The target is a bacterial CRISPR-associated protein.

Target sequence: MKRHLNTLFVTTQGAYLAKEGETVVVKVEGEVKLTIPVHTLGGIVCFGQVSCSPYLMGFCAEKEVAISFLTETGDFLAKVQGPVSGNVLLRREQYRS

Starting binder: MSKIRALEAFAESESGETSIRFIVFGDKEEIERILKIMLKKLEKYLEEEEDEEAKEFIKLQIELVEFLLKKAKQ

The structures and binding effects described here may be plausible, but all are computed and none measured.

## Trial 1: I4L, F22E, F25M, F57K

What happens when the binder takes I4L, F22E, F25M and F57K together? I4 touches the target's V28, F22 covers its L5, T7 and F9, and F57 meets its R3 and L5. F25 pairs backbones with the target's F9 and T11 while reaching V10, T12, V26, V28, K33 and L34.

The set is predicted to destabilize the complex severely, leaving no reliable binding mode. Putting charges against a greasy surface is a likely cause, though no change is isolated. The starting binder remains the parent sequence.

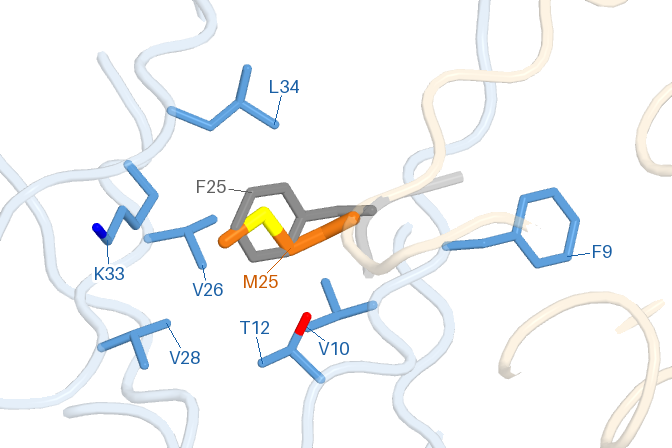
F25M beside the target's F9, V10, V26 and L34, with the old side chain gray, the new one orange and target residues blue. Each close-up shows one of several predicted models, with close polar atoms joined by dashes; the description keeps to bonds found in a majority of the models.

## Trial 2: F22L, E49Q

How does the binder take F22L with E49Q? F22 lies across the target's L5, T7 and F9, while loop residue E49 has no lasting partner on the target.

A large destabilization is predicted, and the binder cannot be placed with confidence. Losing the broad aromatic ring seems the likelier cause, but E49Q cannot be excluded. Neither is kept.

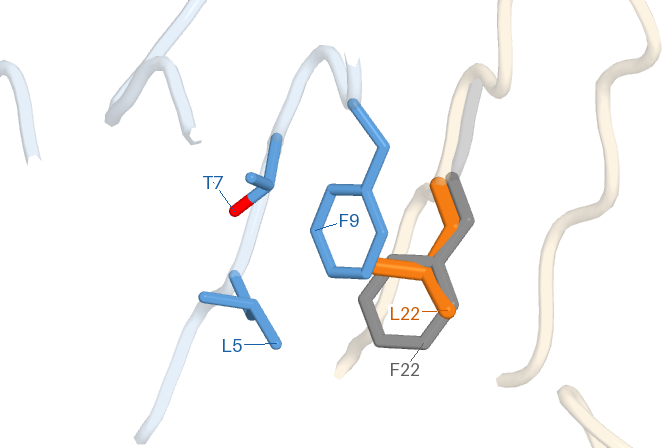
F22L with the target's L5, T7 and F9.

## Trial 3: V24S

What does V24S do alone? V24, on the binder's second strand, rests against the target's F9.

This one change is predicted to destabilize the complex greatly, with no dependable docking, and is dropped. Serine is small, polar and less inclined to form strands, so the site probably needs a hydrophobic side chain.

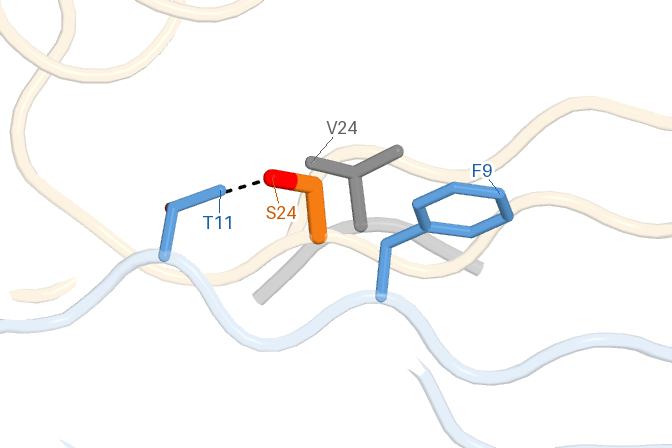
V24S near the target's F9 and T11.

## Trial 4: F22I, I23L, F25R, F57Y

What about F22I, I23L, F25R and F57Y? The three phenylalanines make the contacts described in trial 1. I23 hydrogen-bonds through its backbone to the target's T7 and F9 and touches its L8 and I36.

The predicted complex is far less stable, with no convincing arrangement, so the parent sequence stays. Arginine may suit the target's valines and leucine poorly, but any of the changes could contribute.

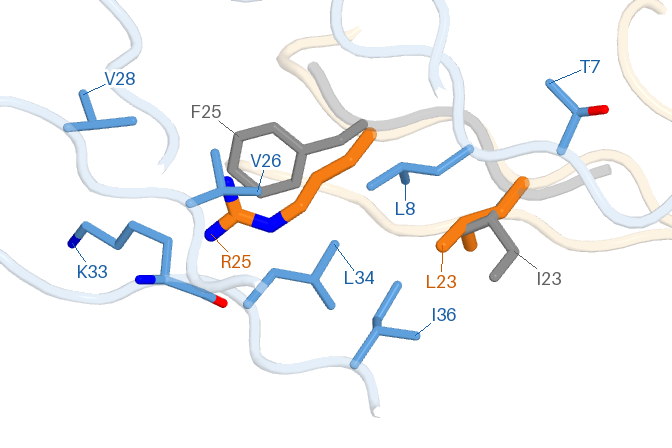
F25R and I23L laid onto the parent sequence's pose, with the target's L8, V26, V28, L34 and I36.

## Trial 5: A54E

What comes of A54E? A54, in the binder's second helix, makes no steady contact with the target.

The change is predicted to stabilize the complex and enters the parent sequence. E54 forms a salt bridge with the target's R3, while the binder's E53 gives up its own. Position 54 may simply offer a better angle on that arginine.

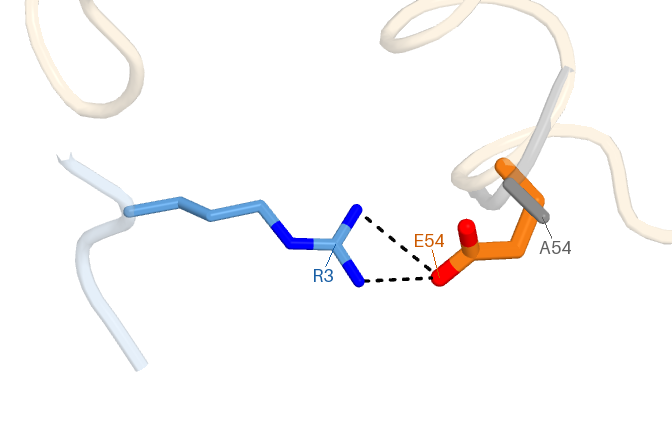
A54E and the target's R3.

## Trial 6: V24I

How does V24I fare? The valine's partner is still the target's F9.

Isoleucine is predicted to stabilize the complex and is carried forward. It keeps F9 and also reaches the target's T11, although the binder's E30 loses its contact with T11 and its hydrogen bond to T12. Together with the serine result, this suggests that the site rewards a branched hydrophobe and has room for one more carbon.

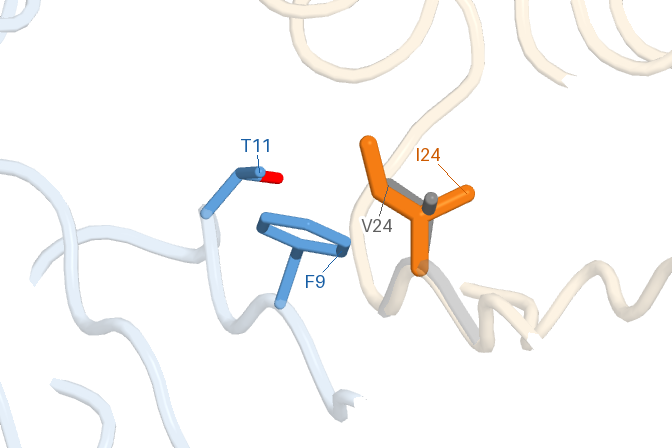
V24I with the target's F9 and T11.

## Trial 7: I23F, I24Q, F25V, R33S

What follows from I23F, I24Q, F25V and R33S? I23 touches the target's L8, I24 its F9 and T11, and F25 the patch around its V26 and L34. R33, in the binder's first helix, lies against the target's E72 and hydrogen-bonds to its backbone.

The combination is predicted to be strongly destabilizing, yields no trustworthy pose and is discarded. A polar residue at 24 echoes trial 3, though the other changes cloud that reading.

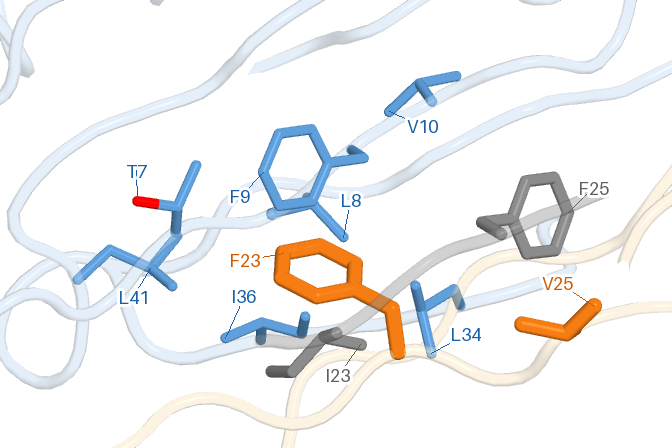
F25V and I23F laid onto the parent sequence's pose, near the target's L8, F9, V10, L34 and I36.

## Trial 8: E17S, F22M, F25L, E54D

Where do E17S, F22M, F25L and E54D lead? E17 pairs backbones with the target's R3, and E54 bridges to that arginine's side chain. F22 and F25 cover their hydrophobic patches on opposite faces of the strand.

They are predicted to destabilize the complex and are set aside. S17 and D54 preserve the links to R3, and L25 keeps its backbone bonds. However, M22 touches only the target's F9, and L25's side chain only V26. The binder's I4 and E30 pick up the target's T12 and T11 respectively, while A6 loses L34. Thinner hydrophobic coverage plausibly explains the loss.

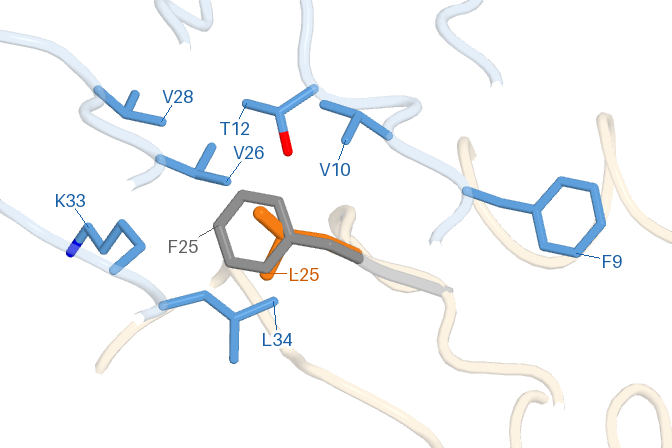
F25L among the target's V10, V26, V28, K33 and L34.

## Trial 9: R21V

What is the effect of R21V? The backbone of R21 pairs with the target's L5 and T7, and the residue also leans on N6.

Valine is predicted to destabilize the complex, so arginine stays. V21 retains all those interactions and adds a backbone hydrogen bond involving N6, so the contacts do not explain the result.

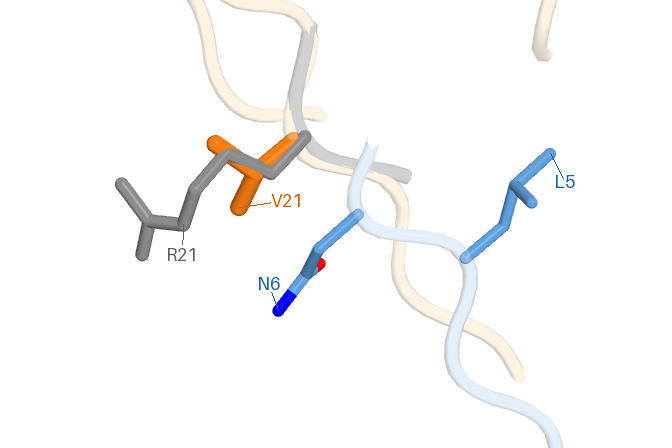
R21V beside the target's L5 and N6.

## Trial 10: I24F, F25W, I34Y, Q61W

How do the aromatic changes I24F, F25W, I34Y and Q61W play out? I24 touches the target's F9 and T11, F25 its V26 and L34 patch, I34 its T11 and F47, and Q61 its L5.

Predicted stability falls sharply, no credible binding mode emerges, and none is kept. So much added bulk may keep the paired strands apart or crowd the binder's core.

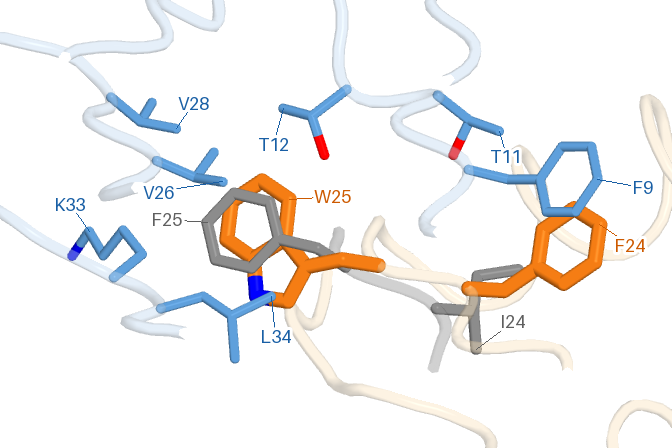
F25W and I24F with the target's F9, T11, V26 and L34.

## Trial 11: T18M, F25I

What happens with T18M and F25I? T18 sits against the target's R3, while F25 spans its V10, T12, V26, V28, K33 and L34.

The pair is predicted to stabilize the complex, and both join the parent sequence. M18 only grazes R3. I25 holds the backbone pairing and still meets V10, V26, K33 and L34. The binder's I4 now reaches the target's T12 and K33, and E30 regains T11. Isoleucine may favor the strand shape while leaving its neighbors room to settle, but the credit cannot be divided between the changes.

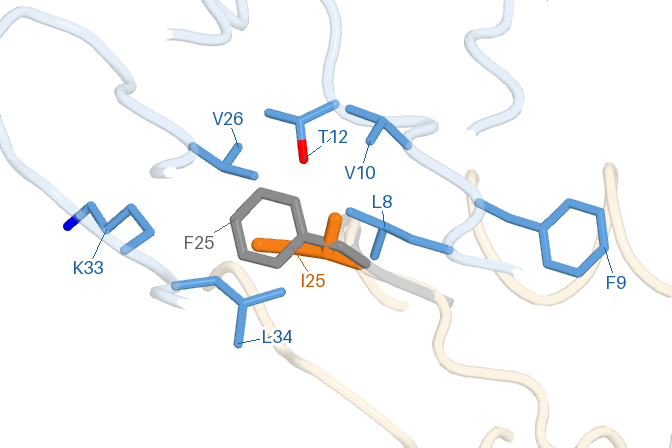
F25I with the target's V10, V26, K33 and L34.

## Trial 12: I20V

Does I20V matter? I20 rests on the target's L5.

Predicted stability is essentially unchanged, and the parent sequence keeps isoleucine. Valine still reaches L5, so the extra carbon appears dispensable. Elsewhere, the binder's E30 loses a hydrogen bond to the backbone of the target's Q13, at no evident cost.

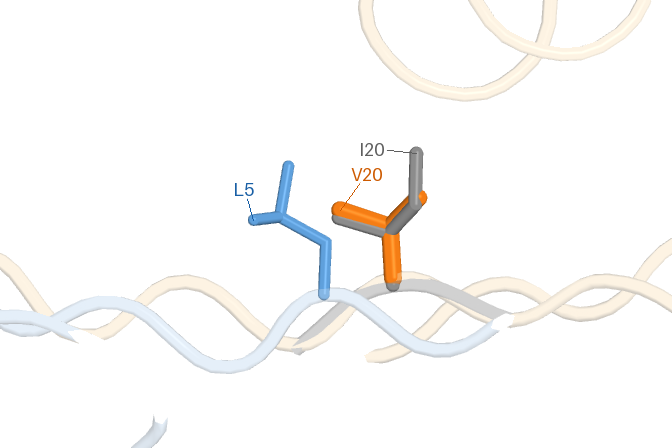
I20V against the target's L5.

## Trial 13: E47S

What does E47S bring? E47, in the binder's first helix, has no regular contact with the target.

The prediction is neutral, and the change is not adopted. Serine also stays clear of the target, which probably explains why removing the charge matters so little.

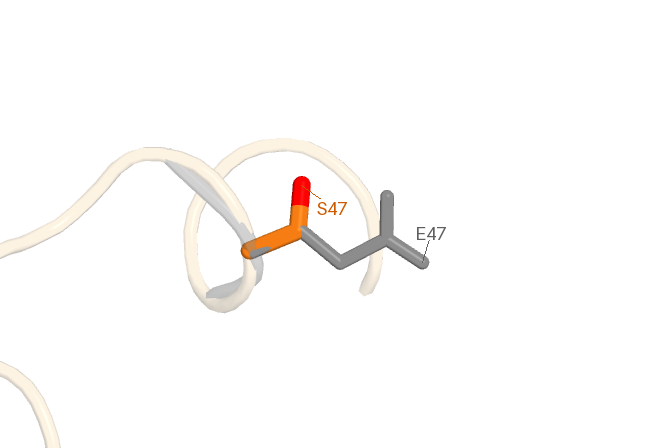
E47S, with no target residue close enough to draw.

## Trial 14: E53D

What if the binder's E53 is shortened by E53D? The glutamate currently has no steady partner on the target.

The complex is predicted to be about as stable as before, and E53 stays. Aspartate finds no partner either, consistent with E54 having taken over the target's R3.

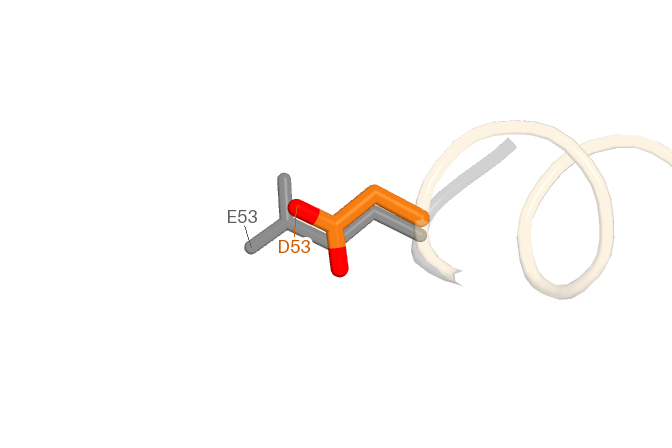
E53D, with no target residue in drawing range.

## Trial 15: R5L, A6V, I34A, K73N

How do R5L, A6V, I34A and K73N work out together? A6, on the binder's first strand, touches the target's L34, and I34 touches its T11 and F47. R5 and K73 make no lasting contact.

The set is predicted to stabilize the complex and becomes part of the parent sequence. V6 and A34 keep the same partners, while L5 and N73 in the binder remain uninvolved. I25 gains backbone pairing with the target's T12, E30 also meets T12, and I37 reaches the target's G74, though R33 loses its bond to E72. A smaller residue at 34 might let the helix settle closer, but no change is tested alone.

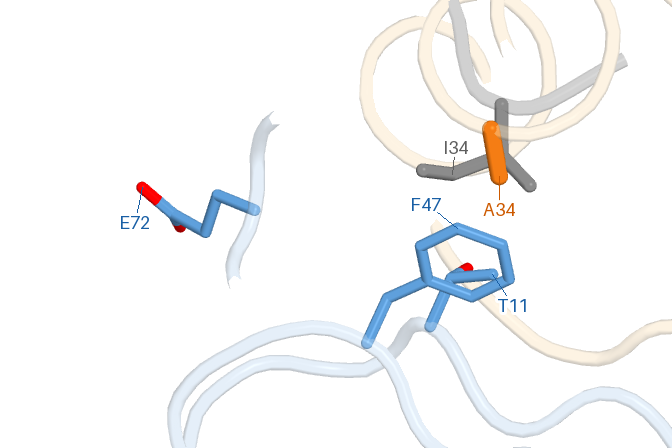
I34A near the target's T11, F47 and E72.

## Trial 16: K40R

What difference does K40R make? K40, in the binder's first helix, does not consistently touch the target.

It is predicted to leave stability much the same and is not retained. Arginine keeps the charge and likewise finds no partner. The binder's R21 loses contact with the target's N6, apparently without consequence.

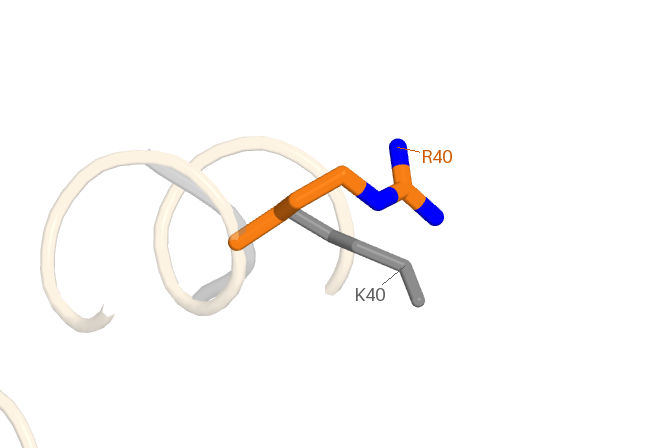
K40R, with no target residue near enough to show.

## Trial 17: S19G

What does removing a side chain with S19G do? S19 pairs backbones with the target's R3 and L5 and also hydrogen-bonds to its H4.

No appreciable shift in stability is predicted, so the parent sequence stands. Glycine loses the bond to H4 but preserves the pairing, suggesting that the backbone does the useful work here.

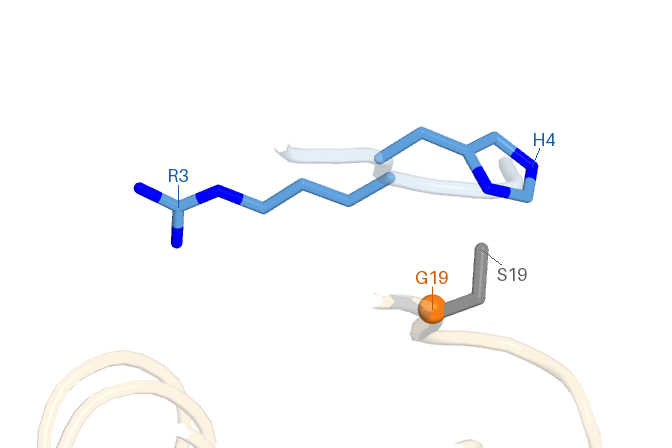
S19G with the target's R3 and H4.

## Trial 18: E52P, E53D

How does the binder respond to E52P with E53D? E52 has no steady target contact, and E53 only brushes the target's R3.

The pair comes out neutral for predicted stability and is left behind. Neither new residue engages the target. Proline is often tolerated at the start of a helix, which may be why it does no apparent harm.

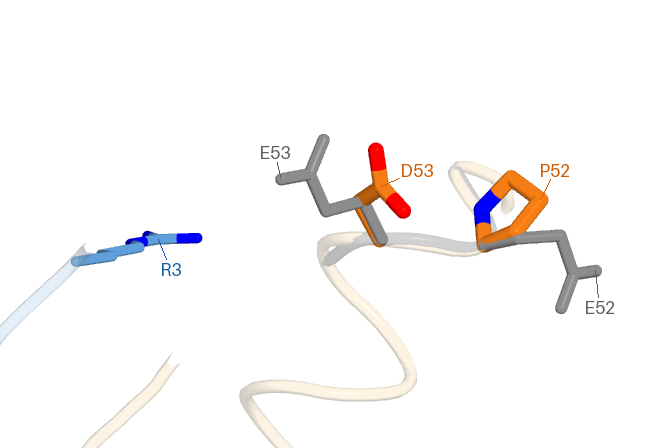
E53D and E52P near the target's R3.

## Trial 19: F22L, I31T, I37T, E54W

What results from F22L, I31T, I37T and E54W? F22 covers the target's L5, T7 and F9, I31 skims its T11, I37 rests on its T73 and G74, and E54 forms the salt bridge to R3.

These changes are predicted to destabilize the complex substantially and are rejected. L22 no longer reaches L5, T37 makes only glancing contact, and T31 stays marginal. W54 lies against R3 but cannot pair with its charge. An extra backbone bond from I25 to the target's T12 evidently does not compensate. Lost packing and the lost salt bridge probably both contribute.

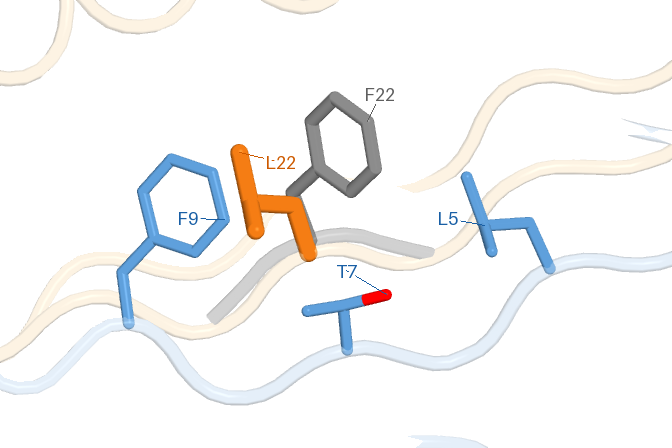
F22L with the target's L5, T7 and F9.

## What this target wants

The best design comes from trial 15. It carries R5L, A6V, T18M, V24I, F25I, I34A, A54E and K73N, and is predicted to form a far more stable complex than the starting binder, with a confidently modelled interface.

Final binder: MSKILVLEAFAESESGEMSIRFIIIGDKEEIERALKIMLKKLEKYLEEEEDEEEKEFIKLQIELVEFLLKKANQ

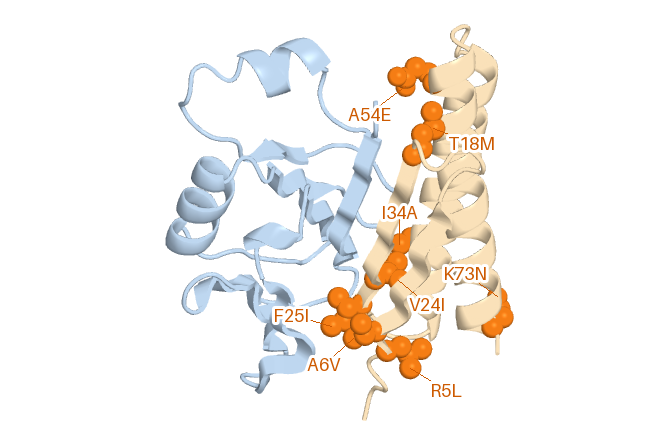
The whole final complex, with the target pale blue, the binder pale orange and side chains that differ from the start as orange spheres.

The predictions favor a binder that extends the target's sheet. Binder residues 17, 19, 21, 23 and 25 pair backbones with the target from R3 to T12, with hydrophobic side chains on both faces of the strand.

On one face, they favor phenylalanine at 22, across the target's L5, T7 and F9, and isoleucine at 24, against F9 and T11. Every variant replacing F22 fares worse, although each carries other changes. Position 20 accepts isoleucine or valine. On the other face, the best design places I23 against the target's L8 and I36, and I25 against V10, V26 and L34, with the binder's I4 and V6 helping to cover that side.

From the helices, the predictions favor glutamate at 54 for the target's R3. Alanine suffices at 34, beside the target's T11 and F47. The binder's I37 and K41 meet the target's loop at G74, M38 touches F9 and F47, and F57 and Q61 flank L5. Binder positions 19, 40, 47, 52 and 53 tolerate the changes tried.

The predictions argue against a polar residue at 24 and against valine in place of R21. Less specifically, they disfavor charges on the hydrophobic patches and several bulky aromatics added at once.